Side-chain changes in a minibinder against a Micromonospora fibronectin type-III domain-containing protein

The starting design is a 94-residue minibinder modelled against the strands of a fibronectin type-III domain-containing protein from Micromonospora.

Target sequence: MSLRDNRENIALRWTYPAGASGPVVLAGAPSGRQPNAFETLPAGTTSFLVHGLDRTNDYCFTVAVVWSADTVGRSRQVCTRRR

Starting binder sequence: SGQVDLSEFSEAGKIIIQHAIAIFSPNNGVGEDKPGPMRLSEKEINSFLNEIAKDPEELESILAMQEKFYKPDPKLYKDFLKFRRAMKKLALSQ

Predicted structure:
């Protein structure tokens, strides 16, 4: 997963793995807090624009992909670096 | 606590079960840079489902997100409703 901070929004991008067939779950929170799921996206989705965040805060995000009936893939957390 | 019998679910239904676990535990699997597949046993799946069922607010939040996602597809929505029924039964056994 990668993150681009466009100031007005945050662009998240990831790879949807070959062989996966399930939905994508996005989670996020202000830096230092437990991430919460905020969006489910269709299988095959590889990007999402996050709007409406407080410009003075850092945010961290993860993505999970449901691969199959018994398998889930999760990303490492990626965070903004705002000063 | 109780058990959800996974053999009663189609492949699509099992994906719906995994979807609920993914919503519940979004930061699970802190590790390297990219998401790798993590296989869950039936025991591990039921452990997560019981944790969800013990928290009524969390359960309803997860089910609401799933309902919004699956409702547009009648076939998947039927599988979702079966899962919702199973989870509400599991919650009563807590």
């Amino acid at each position: 997963m990668s993150l681009r901070d466009n100031r007005e929004n945050i662009a998240l991008r990831w790879t949807y793995p070959a062989g996966a067939s399930g939905p994508v779950v996005l989670a996020g929170a202000p830096s230092g807090r437990q991430p919460n799921a905020f969006e489910t996206l269709p299988a095959g989705t590889t990007s999402f624009l996050v709007h409406g965040l407080d410009r003075t805060n850092d945010y961290c995000f993860t993505v999970a992909v449901v691969w199959s009936a018994d398998t889930v893939g999760r990303s490492r957390q990626v965070c903004t670096r705002r000063r | 606590s109780g058990q959800v019998d996974l053999s009663e679910f189609s492949e699509a239904g099992k994906i719906i079960i995994q979807h609920a676990i993914a919503i519940f535990s979004p930061n699970n699997g802190v590790g390297e840079d990219k998401p790798g597949p993590m296989r869950l046993s039936e025991k591990e799946i039921n452990s997560f489902l019981n944790e969800i069922a013990k928290d009524p607010e969390e359960l309803e939040s997860i089910l609401a997100m799933q309902e919004k996602f699956y409702k547009p597809d009648p076939k998947l929505y039927k599988d979702f409703l079966k899962f919702r029924r199973a989870m509400k039964k599991l919650a009563l056994s807590q």

The binder's first helix lies across the target's strands, touching target residues that include P23, V25, T40 and R74. A short binder strand and the adjoining loop pair with the backbone of target V72 and D70, while the third helix covers target A37, F38 and T40 to P42.

All structures and binding outcomes described here are computed predictions, not measurements. Each step makes one mutation in the reference, the best binder so far, which is initially the starting design.

1. The H19->L variant is compared with the reference, and its predicted binding is far worse. In the first helix, H19 rests against target P23 and T40 and forms a hydrogen bond to T40. Leucine cannot make that bond, which may explain the loss, but the variant cannot be placed reliably on the target, so its contacts are unknown.

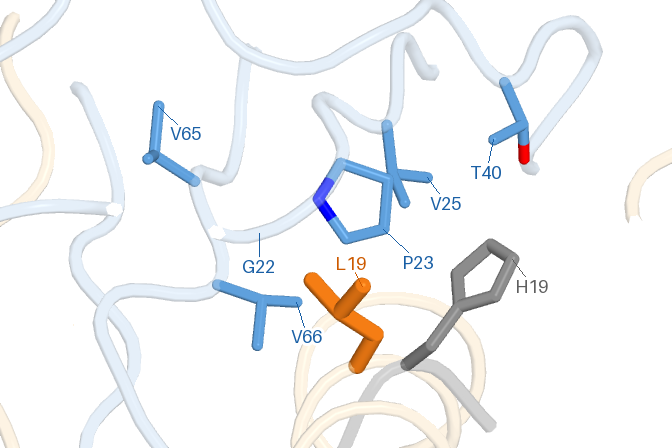
H19->L is overlaid on the earlier design's pose, with the old side chain gray, the new one orange and target residues, including P23, V25 and T40, blue. Only one of the repeated predictions is pictured each time, with dashes for its possible hydrogen bonds; some don't hold up in repeat predictions, and the text doesn't count them.

2. K14->L: essentially no change in predicted binding. Lysine and leucine at this first-helix position both touch target A69, suggesting that the contact needs no charge. A new backbone hydrogen bond between binder E32 and target R76 brings no evident benefit, and K14 stays.

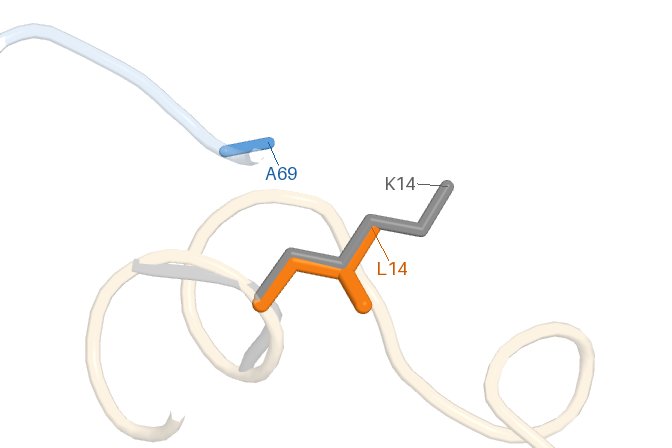
K14->L is shown beside target A69.

3. The M38->L variant is predicted to bind about as well as the reference. Residue 38 lies in the binder's strand and pairs with target V72 through a hydrogen bond between backbones. Leucine preserves this bond, which uses no side-chain atoms. The reference keeps M38.

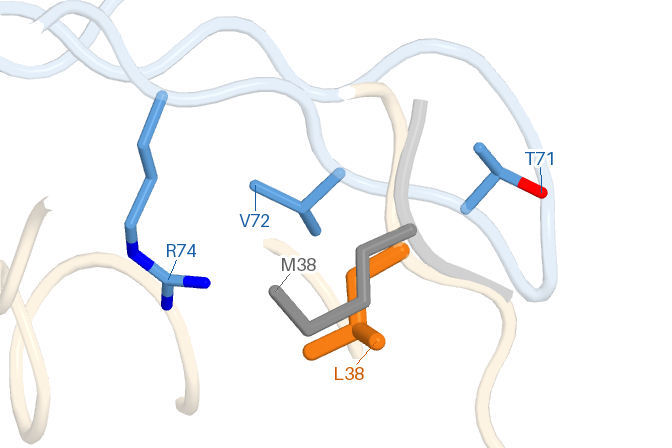
M38->L is shown with target T71, V72 and R74.

4. H19->Y is expected to be a large setback. Tyrosine offers a ring and a hydrogen-bonding group, but it is longer than histidine and may not fit the site at target P23 and T40. As with leucine, no dependable bound arrangement emerges. Together the two mutations suggest that both the size and the polarity of histidine matter.

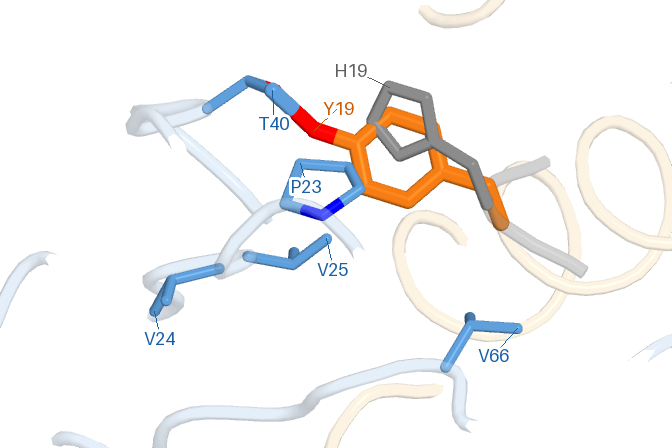
H19->Y is shown with target P23, V25, T40 and V66.

5. The mutation A22->W is made, and the computed outcome is a steep decline in binding. From the first helix, A22 only grazes target V25, A64, V66, V72 and R74. Tryptophan makes fuller contact with target V72 and R74, and the backbone of binder V30 gains a hydrogen bond to that arginine. These gains do not explain the decline. Possibly the space around alanine is too small to take an indole ring without disturbing the helix.

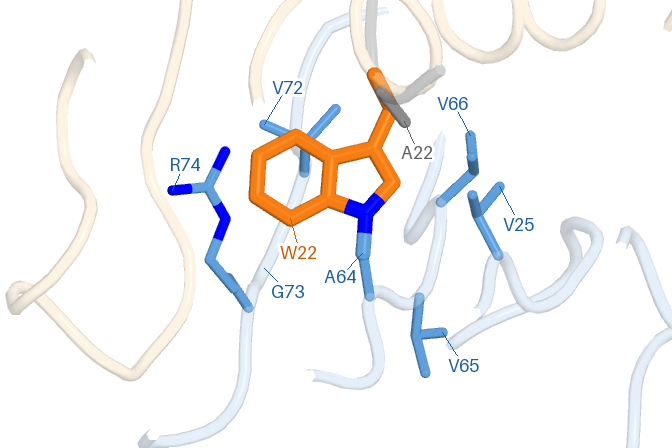
A22->W is shown among target V25, A64, V66, V72 and R74.

6. Set against the reference, the M65->I variant is predicted to bind worse. M65 reaches from the third helix to target A37 and F38, whereas isoleucine merely brushes target T40. The shorter, branched side chain probably cannot span the same gap.

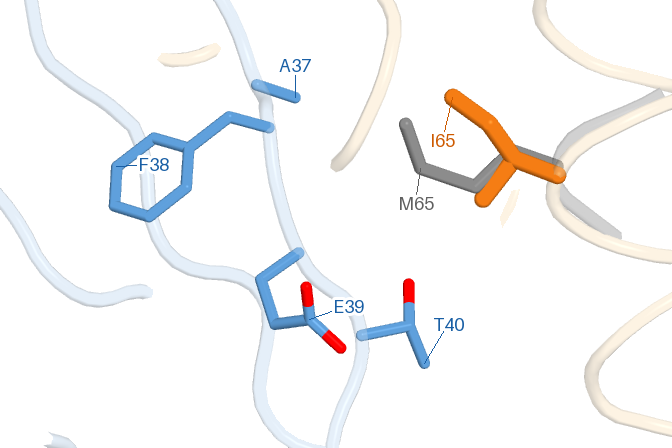
M65->I is shown with target A37, F38, E39 and T40.

7. M38->I: no appreciable change in modelled binding. Isoleucine, whose branched shape generally suits strands, maintains the backbone hydrogen bond to target V72, as leucine does. It offers no advantage and is not carried forward.

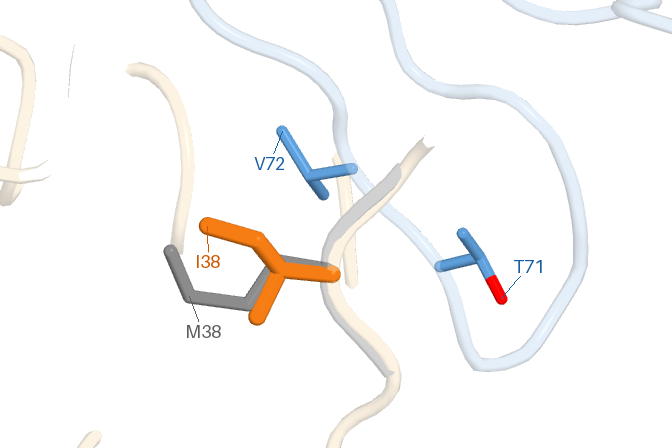
M38->I is shown beside target T71 and V72.

8. The P37->Y variant is expected to bind about as avidly as the reference. In the binder's strand, P37 lies against target W67 and T71. Tyrosine keeps the T71 contact but exchanges target W67 for G73. Nearby, binder P35 meets target R76 and binder G36 pairs with the backbone of target R74, while binder D33 loses its salt bridge to target R76. Gains and losses may cancel, and the reference is unchanged.

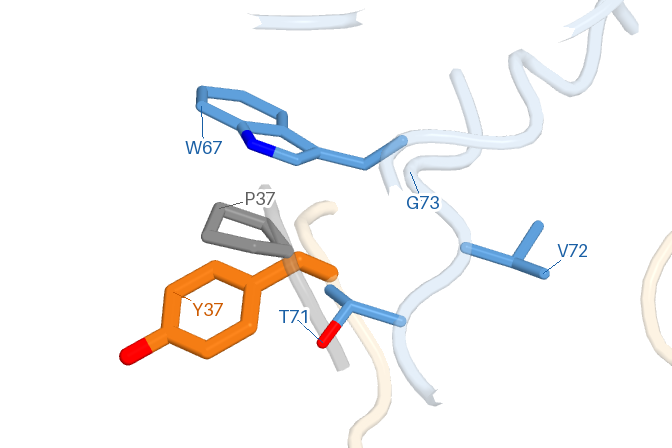
P37->Y is shown with target W67, T71, V72 and G73.

9. K34->W is predicted to be a wash. K34, in a binder loop, has no lasting contact with the target. Tryptophan settles against target W14, V63, V65, G73, R74 and S75 and forms hydrogen bonds to the backbone and side chain of target T15, while the binder's D33 salt bridge is lost. That loss, or the cost of ordering a loop, may offset the added packing. The mutation is not kept.

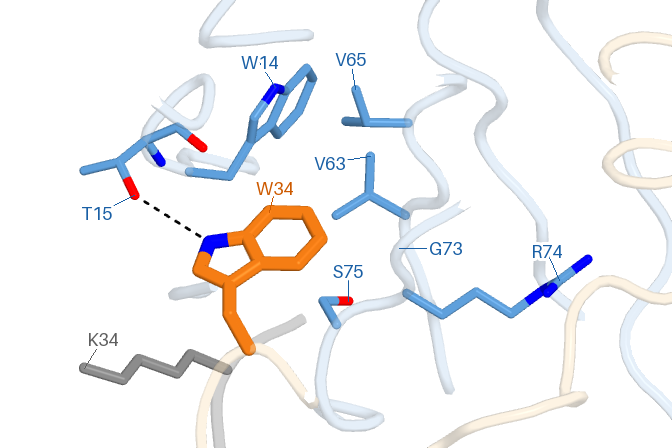
K34->W is shown among target W14, T15, V63, V65 and R74.

10. The binder receives K34->Q, and computed binding stays about level. Glutamine also forms hydrogen bonds to the backbone and side chain of target T15, this time with the salt bridge intact. Loss of that bridge therefore cannot explain both results, and contacts from this loop position may simply be worth little. K34 remains.

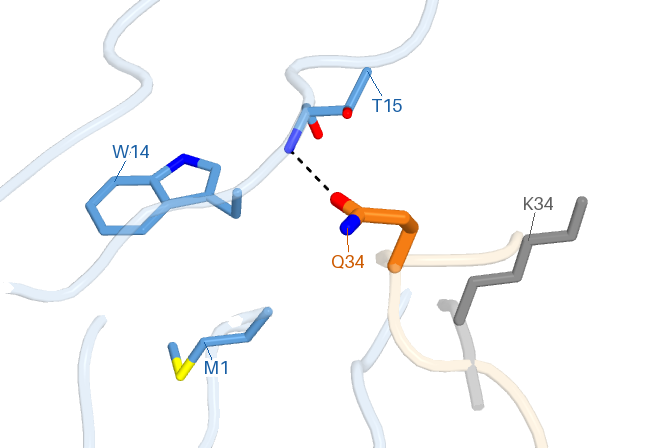
K34->Q is shown with target M1, W14 and T15.

11. The P26->Y variant is weighed against the reference, and its predicted binding is equivalent. Late in the first helix, P26 touches target A27, and its backbone forms hydrogen bonds to target T62 and R74. Tyrosine spreads over target V25, A27, T62, A64 and R74. Its side chain bonds to target T62 and the backbone of target V63 and A64, and its own backbone bonds to target Q34. Binder N27, V30 and G31 also gain hydrogen bonds. However, binder I23 leaves target V25, binder P37 leaves target W67, and the D33 salt bridge breaks. The large ring seems to gain its contacts at the expense of others, and it is not adopted.

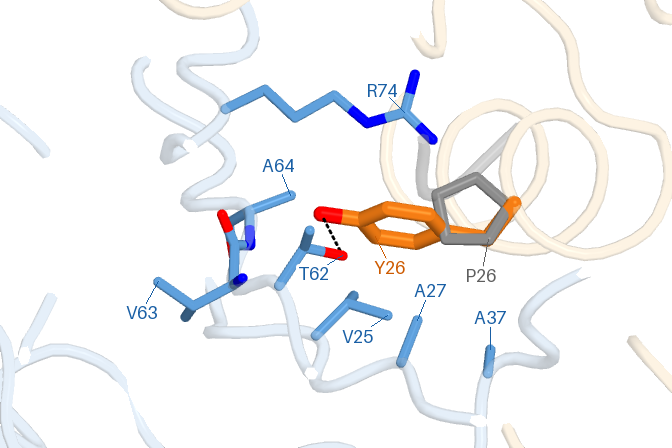
P26->Y is shown among target V25, A27, T62, A64 and R74.

12. E11->K: much the same predicted binding. Either side chain at this first-helix position only skims target A69, so the charge reversal probably lies too near the rim to matter. Binder M65 loses contact with target A37 at no evident cost. E11 is retained.

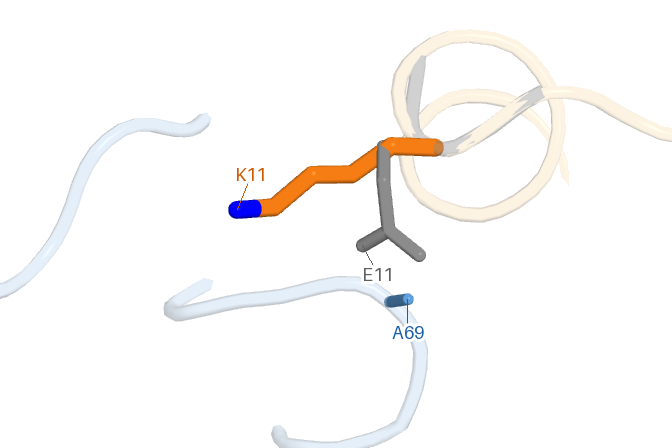
E11->K is shown beside target A69.

13. The I23->M variant is modelled as binding about as well as the reference. Both residues reach from the first helix to target V25 and A37. This small hydrophobic patch appears to accept either a branched or an unbranched nonpolar side chain, and I23 stays.

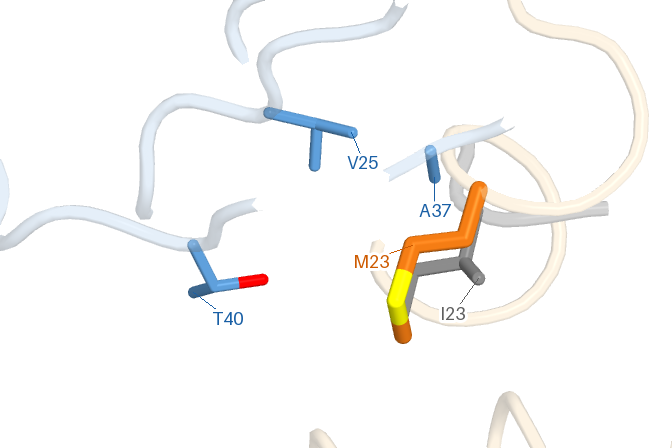
I23->M is shown with target V25, A37 and T40.

14. P37->Q is predicted to be an improvement. Like proline, glutamine lies against target W67 and T71. Binder G36 gains a backbone hydrogen bond with target R74, and binder P35 meets target R76 as the D33 salt bridge is lost. Removing proline's ring may let the strand pair further along the target. Tyrosine produces the same rearrangement without benefit in step 8, however, so glutamine's advantage may lie in also holding on to target W67. This variant becomes the reference.

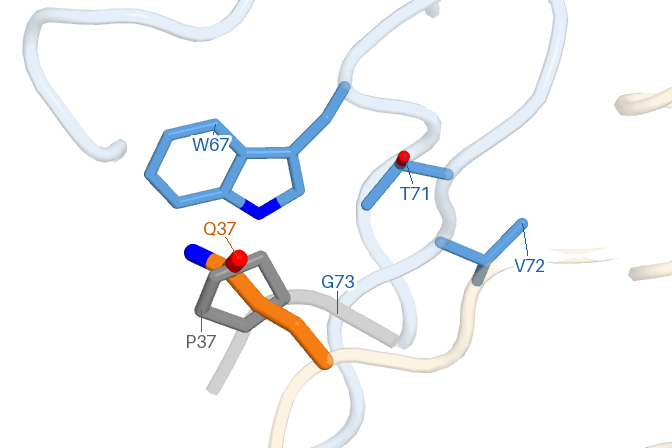
P37->Q is shown with target W67, T71, V72 and G73.

15. The mutation M38->I is now made alongside Q37, and the computed outcome is a decline in binding. The backbone hydrogen bond to target V72 persists, so the contacts do not account for the result. Since the same mutation is neutral in step 7, its effect appears to depend on the neighboring residue. M38 is kept.

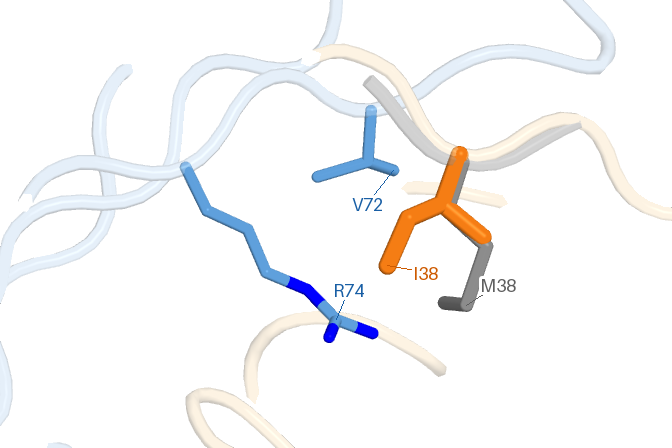
M38->I is shown beside target V72 and R74.

16. The M65->R variant is compared with the reference, and its predicted binding is worse. In this reference M65 lies against target F38. Arginine gives up that contact for a hydrogen bond to the backbone of target A37. Isoleucine also loses target F38 and fares worse, which suggests that nonpolar contact with this residue is what methionine contributes.

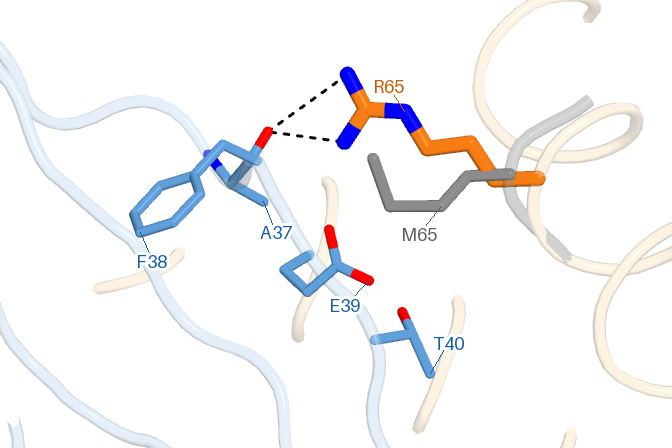
M65->R is shown with target A37, F38, E39 and T40.

17. P26->L: a better predicted binder. In this reference P26 touches target A27 and P35. Leucine covers target V25, A27, T62, A64 and R74, although binder I23 loses contact with target A37. Tyrosine reaches the same patch in step 11 but separates binder I23 from target V25. The smaller leucine may fill the site with less disruption, though the two are tested in different references. The mutation is carried forward.

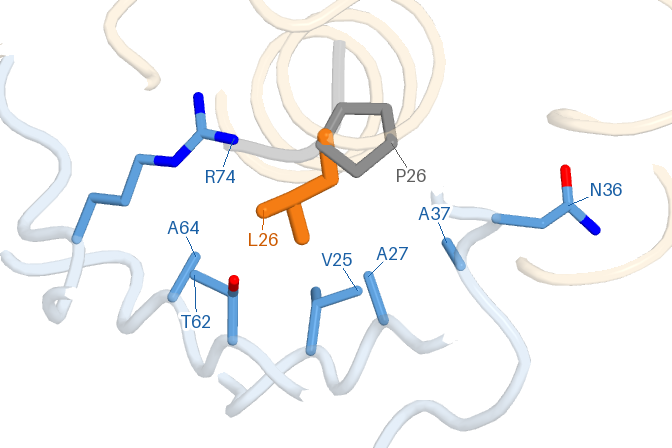
P26->L is shown among target V25, A27, T62, A64 and R74.

The best design overall combines P37->Q and P26->L. It is predicted to bind far better than the starting design, and its interface is modelled with confidence.

Final binder sequence: SGQVDLSEFSEAGKIIIQHAIAIFSLNNGVGEDKPGQMRLSEKEINSFLNEIAKDPEELESILAMQEKFYKPDPKLYKDFLKFRRAMKKLALSQ

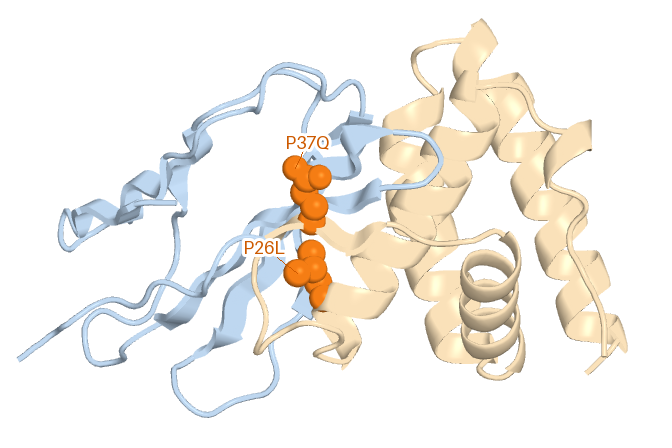
The whole final complex is shown with the target pale blue, the binder pale orange and the side chains that differ from the start as orange spheres.

The predictions favor a binder whose first helix fits closely over the target's strands. That helix does best with histidine at 19 for target P23 and T40, a small residue at 22, isoleucine or methionine at 23 for target V25, and leucine at 26 for the patch around target A27, T62 and A64. Beside it, binder G36, M38 and L40 pair with the backbone of target R74, V72 and D70, while glutamine at 37 covers target W67 and T71. From the third helix, a long nonpolar side chain at 65 should reach target F38. Binder Q18, R39 and F69 also contact the target, but their importance is untested.

The changes to avoid, on these predictions, are leucine or tyrosine at binder position 19, tryptophan at 22, isoleucine or arginine at 65, and isoleucine at 38 once Q37 is present. The substitutions tried at 11, 14 and 34 make little predicted difference, even where they add contacts.